# Designing a nanobody against an ABM domain-containing protein

The target is an ABM domain-containing protein from a Chloroflexia bacterium.

Target sequence: MAVAFVRDIPGVAPEVYDAIVAQMGLDEEPPVGLIVHAAGSFGENTWREIEVWDSREAWETFYRDRIVPAVVRVLVESVLDGPPPPEPEYMDVHDLIQ

Starting nanobody (the binder, numbered sequentially): QVQLQESGGGLVQPGGSLRLSCAASGSVSRVLDAGWYRQDPGKGRELVALIRILMAIEYAGSVKGRFTISRDNAKNTVYLEMSSLKPEDTAVYYCNAWVLLRDGGLEDFWGQGTQVTVSS

The two are predicted to dock like this:
């Protein structure tokens, strides 16, 4: 079952986000199971990501295999010492129109 | 090489408290995601608590509100504070950590386990 959720990450600047994405090499190795990804500044000091994936398992695999290594290589100090973002409220996707 | 050393297990009466520690030593630059799992005899390992760098802390439903996972990054140590312990919490508790090695590698490690026994 496809899943959708929102991630709100405090203190992430667009330039930092861009550096993390560049580290992943998505053009050469596209994300497996990604349906929709949208990301941008939200409110005063929050980076918002909107995610739709083929399954929660596909998202968690990408988090571990691609996101964490990229973050470690770009933001070792600030990420490793900062608070984690809140747990996403996962939603089963009943209807998806693209 | 990296070793995870669990400590803090033991025998406790129902309603009691224990604090488990998991210290990573060796060629460790930083502990990343880490967690506590437990195992009853003849069963697979069950997630108890998971602390992640980019995702929220996760608890098994049976321990939520009673157990707290935390970390001390300066000591490369992960803790599990266990309160309101029940006989059902009796198990071997294992630490798992995903570790950034000093050479830049990323690797999982498991501890050897620490026994927690809750009985009267």
């Amino acid at each position: 079952m496809a899943v959708a959720f929102v991630r709100d990450i405090p203190g992430v600047a667009p330039e930092v986000y861009d550096a993390i994405v560049a580290q992943m090499g998505l053009d050469e190795e596209p994300p497996v199971g990604l349906i929709v990804h949208a990301a941008g500044s939200f409110g005063e000091n929050t980076w918002r990501e909107i995610e739709v994936w083929d399954s929660r398992e596909a998202w968690e695999t990408f988090y571990r295999d691609r996101i964490v290594p990229a973050v470690v290589r770009v933001l070792v100090e600030s990420v490793l010492d900062g608070p984690p973002p809140p747990e996403p409220e996962y939603m089963d996707v009943h209807d998806l129109i693209q | 090489q990296v070793q995870l050393q669990e400590s803090g297990g033991g025998l406790v009466q129902p309603g009691g408290s224990l604090r488990l520690s998991c210290a990573a030593s060796g060629s460790v630059s930083r502990v990343l995601d880490a967690g506590w799992y437990r195992q009853d005899p003849g069963k697979g390992r069950e997630l108890v608590a998971l602390i992640r760098i980019l995702m929220a802390i996760e608890y098994a439903g049976s321990v939520k509100g009673r157990f707290t996972i935390s970390r001390d990054n300066a000591k490369n140590t992960v803790y599990l504070e266990m309160s309101s312990l029940k006989p059902e919490d009796t198990a071997v508790y294992y630490c798992n950590a995903w570790v950034l090695l000093r050479d830049g590698g990323l690797e999982d490690f498991w501890g050897q386990g620490t026994q927690v026994t809750v009985s009267s």

All structures and binding effects described here come from computational prediction, not laboratory measurement.

## Design 1

Problem: The starting binder, our first running best, has no reliably modelled pose, so its CDR2 residue L54 has no known partners. Would the predictions prefer L54->K over the running best?

Solution: No, the running best is predicted to bind better and stays. The variant also lacks a reliable pose, so contacts cannot explain the difference.

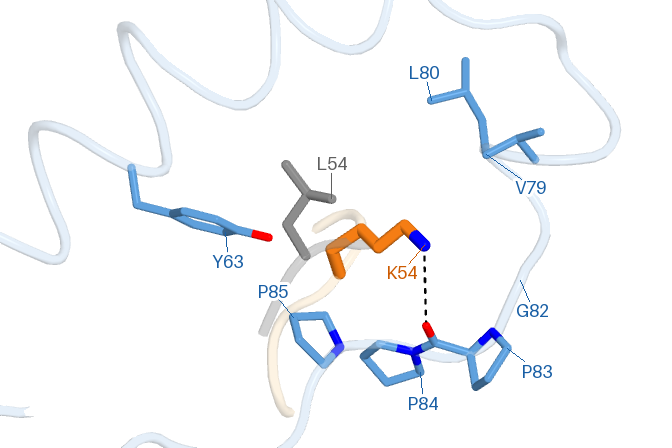
Binder L54->K near target Y63, V79 and L80, with the old side chain gray, the new one orange and target residues blue. Each close-up shows one of several predicted models, with close polar atoms joined by dashes; the text follows the consensus of the predictions, so the two can differ.

## Design 2

Problem: Binder W98, in CDR3, likewise has no assignable contacts. How should W98->Y rank against the running best in predicted binding?

Solution: Far above it, and this becomes the running best. A credible pose emerges, with Y98 against target helix residues R64 and V68. Shedding tryptophan's bulk may be what lets the binder settle.

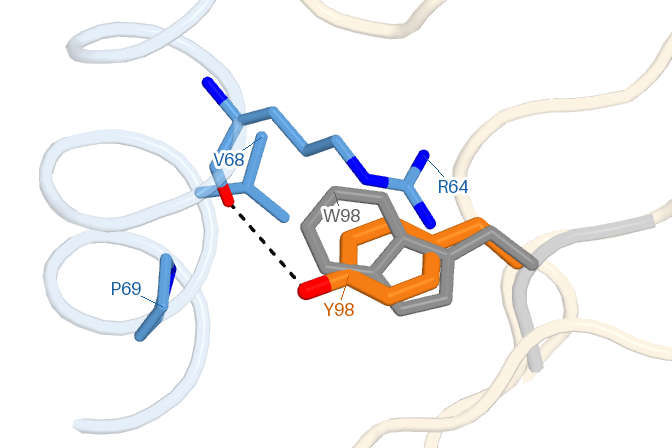
Binder W98->Y beside target R64, V68 and P69.

## Design 3

Problem: Binder S29, in CDR1, makes no consistent target contact. Where does S29->L stand relative to the running best in predicted binding?

Solution: Behind it, so S29 stays. Leucine finds no steady partner either, while binder M55 loses contact with target E60 and binder N73 loses its hydrogen bond to target D81. The larger side chain may disturb the interface indirectly.

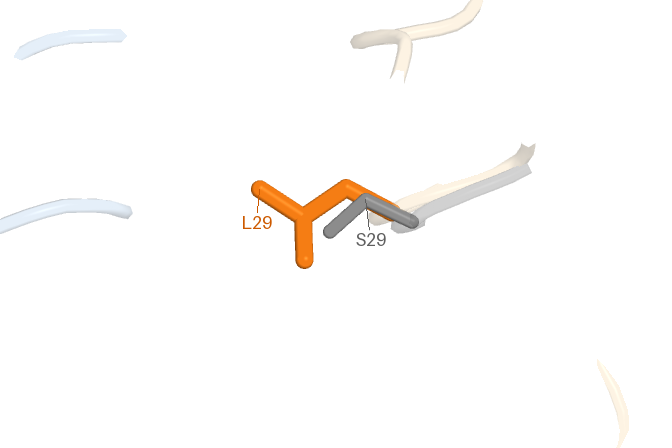
Binder S29->L, with the old binder overlaid on the new pose and no target residue near enough to draw.

## Design 4

Problem: Binder L54 now rests against target Y63 and V79, and its backbone hydrogen-bonds to target R7 and Y63. Is L54->A a predicted gain, a loss or neutral for binding?

Solution: A loss, and L54 stays. The pose becomes uncertain. Alanine keeps the same backbone groups, which suggests that leucine's nonpolar side chain is needed to hold them in place.

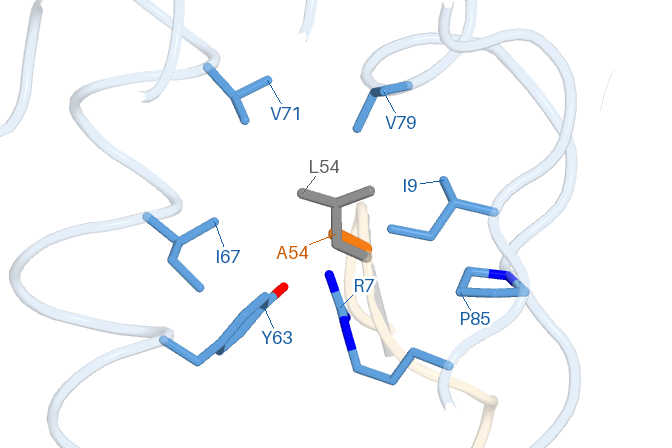
Binder L54->A among target R7, Y63 and V79.

## Design 5

Problem: Binder I53, in CDR2, touches target V68 and forms a backbone hydrogen bond with target Y63. Does I53->M improve predicted affinity?

Solution: No, it drops, so I53 stays. Methionine reaches target V68, V71 and L80 but loses the hydrogen bond. Binder L54 trades target V79 for V71, and binder M55 leaves target E60. The longer side chain seems to shift the loop unfavorably.

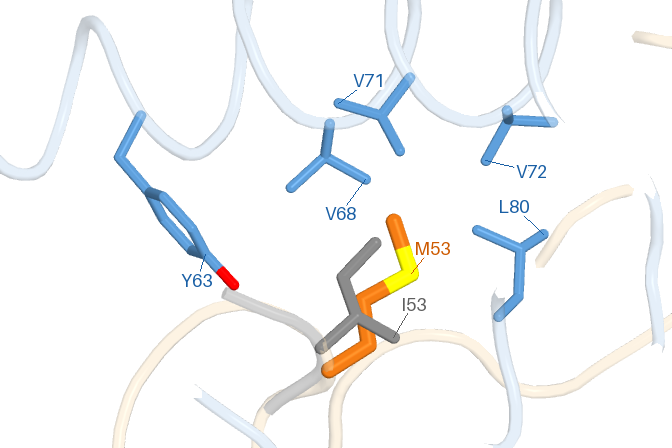
Binder I53->M with target Y63, V68, V71 and L80.

## Design 6

Problem: Binder A56, in CDR2, touches E87 in a proline-rich target loop. Would the predictions prefer A56->P over the running best?

Solution: Yes, it is predicted to bind far better and becomes the running best. Proline lies against target P86 and E87. Binder R52 gains a salt bridge with target E60, binder I57 meets target P84, and binder I53 moves from target V68 to V71, although binder L54 loses its hold on target Y63. Proline's ring probably stiffens CDR2 in a shape that suits this surface.

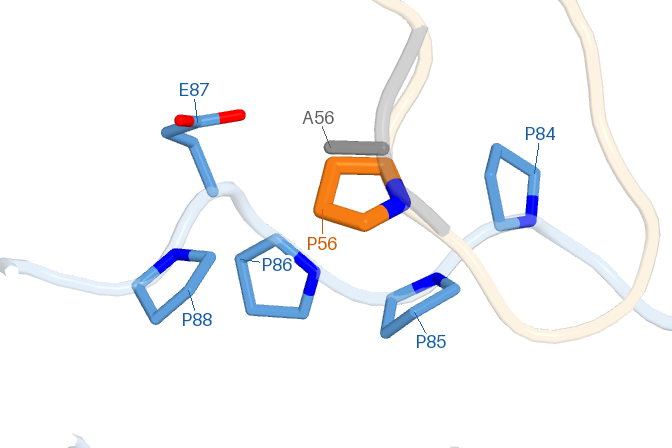
Binder A56->P against the target loop from P84 to P88.

## Design 7

Problem: Binder R52, in CDR2, forms a salt bridge with target E60 and leans on target Y63. How should R52->K rank against the running best in predicted binding?

Solution: Below it, so R52 stays. Lysine keeps the Y63 contact but not the salt bridge. Positive charge alone appears insufficient without the reach and hydrogen-bonding geometry of arginine's guanidinium group.

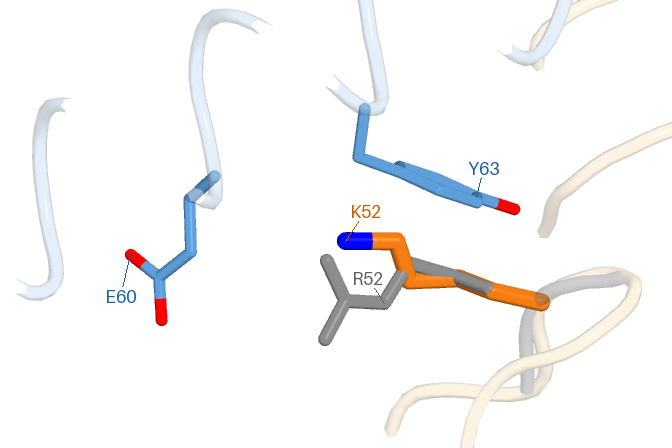
Binder R52->K with target E60 and Y63.

## Design 8

Problem: Binder L54 touches target V79, with a backbone hydrogen bond to target strand residue R7. Where does L54->V stand relative to the running best in predicted binding?

Solution: Far behind, and it is dropped. No dependable pose remains. Valine is nonpolar too, but it is shorter and branches next to the backbone, so it probably cannot fill leucine's space.

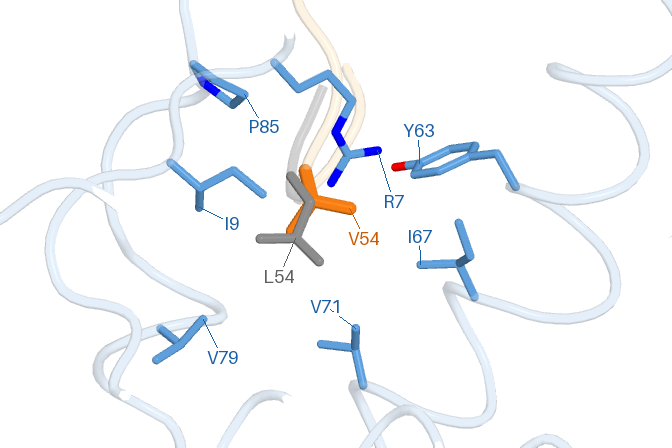
Binder L54->V among target R7, I9 and V79.

## Design 9

Problem: Binder I57, in CDR2, rests on target P84. Is I57->L a predicted gain, a loss or neutral for binding?

Solution: About neutral, and I57 is retained. Leucine touches the same proline, suggesting that this contact accepts either branching pattern in a nonpolar side chain of this size.

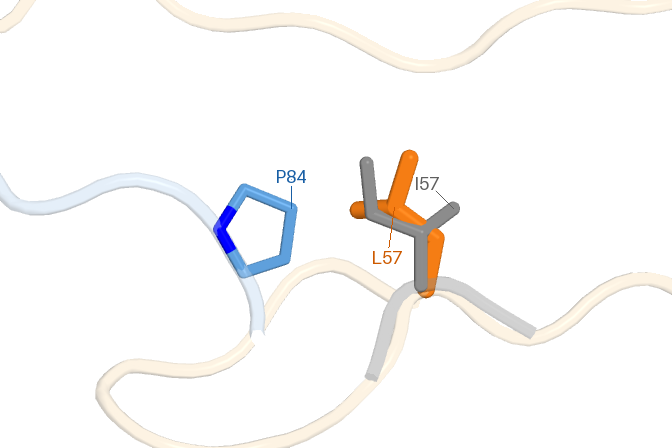
Binder I57->L beside target P84.

## Design 10

Problem: Binder R52 pairs with target E60 and contacts target Y63. Does R52->S improve predicted affinity?

Solution: No, it falls sharply, and R52 stays. The model can no longer place the binder with confidence. Short, uncharged serine presumably replaces neither the salt bridge nor the contact with the tyrosine.

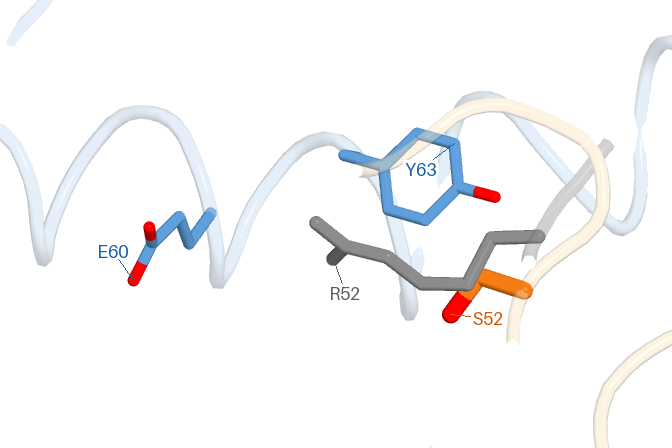
Binder R52->S with target E60 and Y63.

## Design 11

Problem: Binder P56 sits against target P86 and E87. Would the predictions prefer P56->I over the running best?

Solution: No, the running best is predicted to bind far better and stays. Isoleucine touches target R7 instead. Binder L54 loses its hydrogen bond to R7, and binder M55 leaves target W59 and Y63. Binder R30 gains a salt bridge with target E77, while binder R52 meets target W59 but approaches the like-charged target R56. Without proline's constraint, the interface appears to slip into a poorer arrangement.

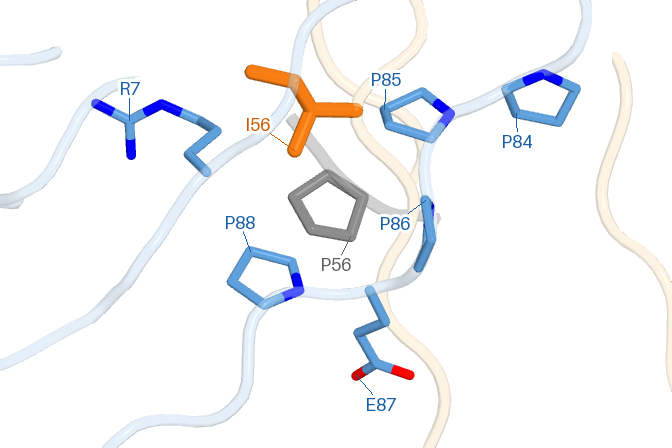
Binder P56->I with target R7, P86 and E87.

## Design 12

Problem: Binder R52 offers a charge to target E60 and a long side chain to target Y63. How should R52->M rank against the running best in predicted binding?

Solution: Far below it, so R52 stays. Methionine still touches Y63, and binder I53 regains target V68, but the salt bridge is gone. Together with lysine and serine, this suggests that the position needs both arginine's charge and its shape.

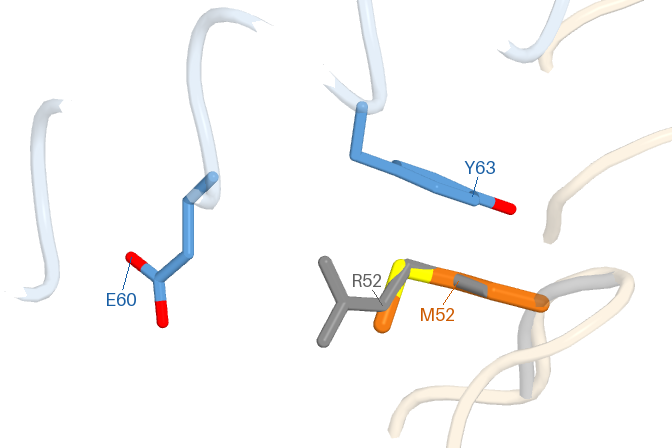
Binder R52->M with target E60 and Y63.

## Design 13

Problem: Binder L106, in CDR3, lies against target P69. Where does L106->V stand relative to the running best in predicted binding?

Solution: Roughly level, and L106 is kept. Valine leaves P69 and only grazes target V72, so the leucine contact probably contributes little.

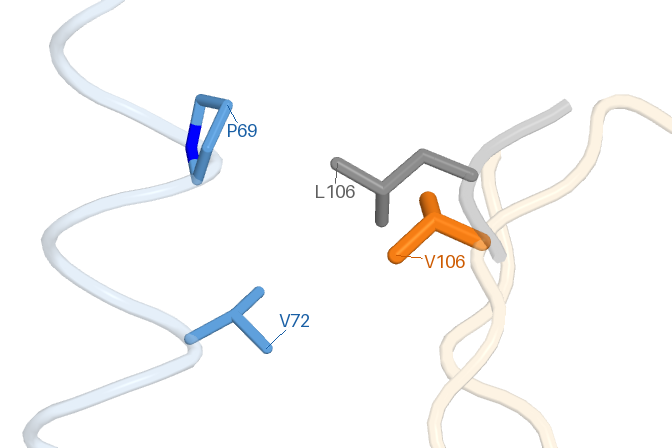
Binder L106->V near target P69 and V72.

## Design 14

Problem: Binder Y98 contacts target R64 and V68. Is Y98->G a predicted gain, a loss or neutral for binding?

Solution: About neutral, and Y98 is kept. Glycine has no steady partner. Binder I53 and L106 lose target V71 and P69 respectively, and binder D108 loses its salt bridge with target R64. In exchange, binder N73 hydrogen-bonds to the backbone of target L80, and binder L100 meets target L75. With P56 present, the tyrosine seems dispensable, so design 2 may have benefited mainly from removing tryptophan.

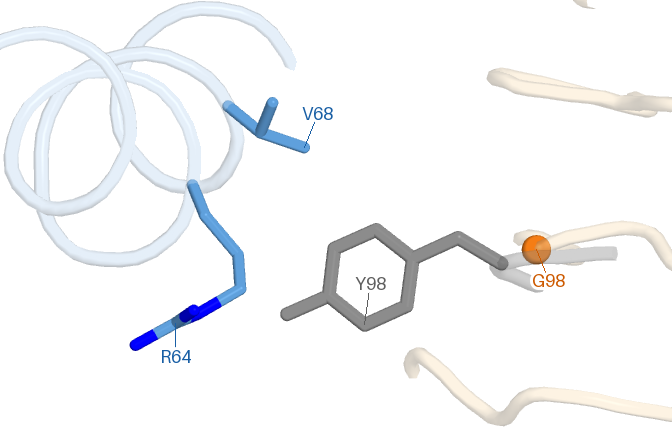
Binder Y98->G beside target R64 and V68.

## Design 15

Problem: Binder L32, in CDR1, touches target V72. Does L32->Y improve predicted affinity?

Solution: No, it drops, so L32 stays. Tyrosine touches target V72 and L80. Binder I53 and L106 gain target V68 and V72 respectively, binder N73 bonds to the backbone of target L80, and binder E58 moves away from target E60. However, binder R30 loses its salt bridge with target D81. The bulky ring may force a shift that costs more than the new contacts return.

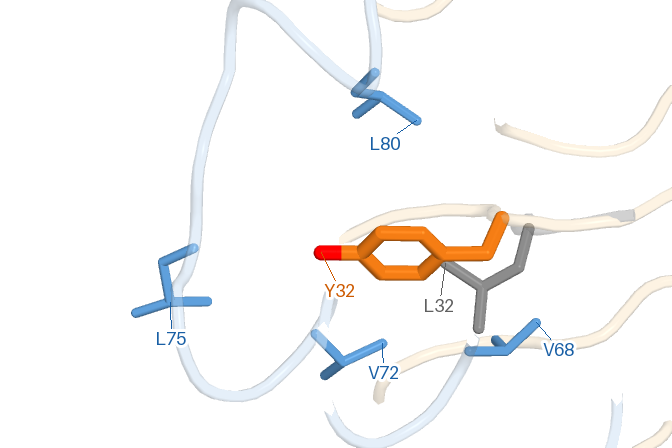
Binder L32->Y with target V68, V72 and L80.

## Design 16

Problem: Binder L54 contacts target V79 and, through its backbone, target R7. Would the predictions prefer L54->F over the running best?

Solution: No, the running best is predicted to bind far better and stays. Phenylalanine keeps both interactions and also reaches target I9, V12 and V71, so the contacts do not explain the loss. The ring may crowd a site better sized for leucine.

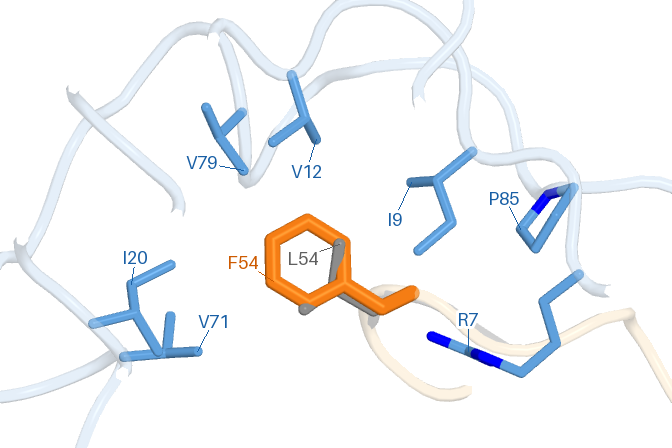
Binder L54->F among target R7, I9, V12, V71 and V79.

## Design 17

Problem: Binder L32 makes a nonpolar contact with target V72. How should L32->D rank against the running best in predicted binding?

Solution: Far below it, and L32 stays. The pose becomes unreliable. Aspartate would bring a charge against a hydrophobic helix surface, probably giving up its surrounding water with little compensation.

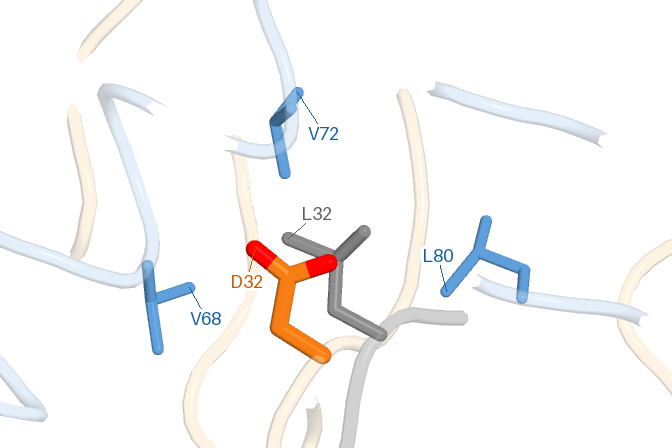
Binder L32->D near target V68, V72 and L80.

## Design 18

Problem: Binder E58, in CDR2, sits close to target E60, another negative charge. Where does E58->K stand relative to the running best in predicted binding?

Solution: Far behind, so E58 stays. No trustworthy pose remains, even though the apparent repulsion is removed, and the contacts do not explain why. Lysine might compete with binder R52 for E60, or be repelled by target R56.

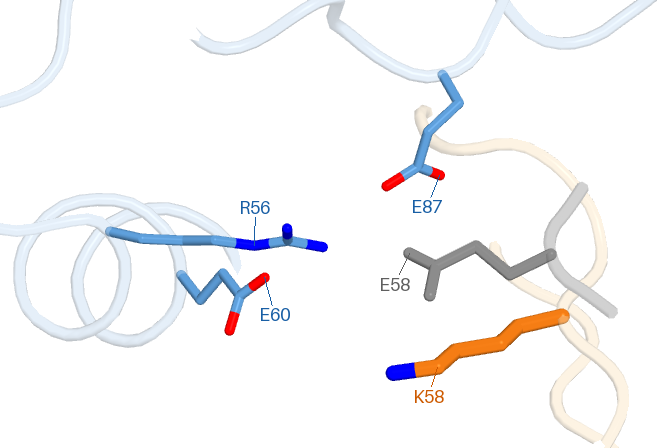
Binder E58->K with target R56, E60 and E87.

## The final design

The best overall is design 6, carrying W98->Y + A56->P. It has a confidently modelled interface and is predicted to bind far better than the start.

Final sequence: QVQLQESGGGLVQPGGSLRLSCAASGSVSRVLDAGWYRQDPGKGRELVALIRILMPIEYAGSVKGRFTISRDNAKNTVYLEMSSLKPEDTAVYYCNAYVLLRDGGLEDFWGQGTQVTVSS

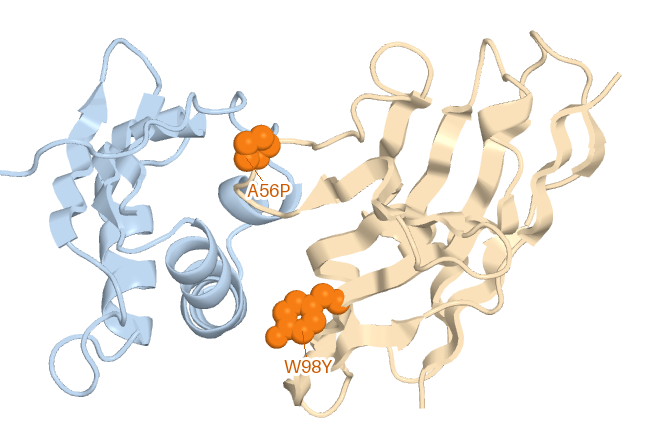
The final complex, with the target pale blue, the binder pale orange and side chains changed from the start as orange spheres.

## What this target wants from a binder

The predictions favor an interface carried by the binder's CDR2. They call for arginine at 52 to pair with target E60, isoleucine at 53 against target V71 and L80, leucine at 54 beside target V79, and proline at 56 against target P86 and E87. The backbones of binder I53 and L54 hydrogen-bond to target Y63 and R7 respectively. Outside CDR2, leucine at binder position 32 suits target V72.

Binder M55 against target W59 and Y63, binder D33 bonding to target Y63, and binder R30 and N73 engaging target D81 also appear in the model, but none is tested by substitution. There is more freedom at binder positions 57 (isoleucine or leucine), 98 (tyrosine or glycine) and 106 (leucine or valine).

The predictions disfavor tryptophan at binder position 98, leucine at 29, an aromatic ring or negative charge at 32, every tested replacement at 52, 53 and 54, alanine or isoleucine at 56, and lysine at 58. On this surface, they reward a close fit of size and shape more than additional contacts.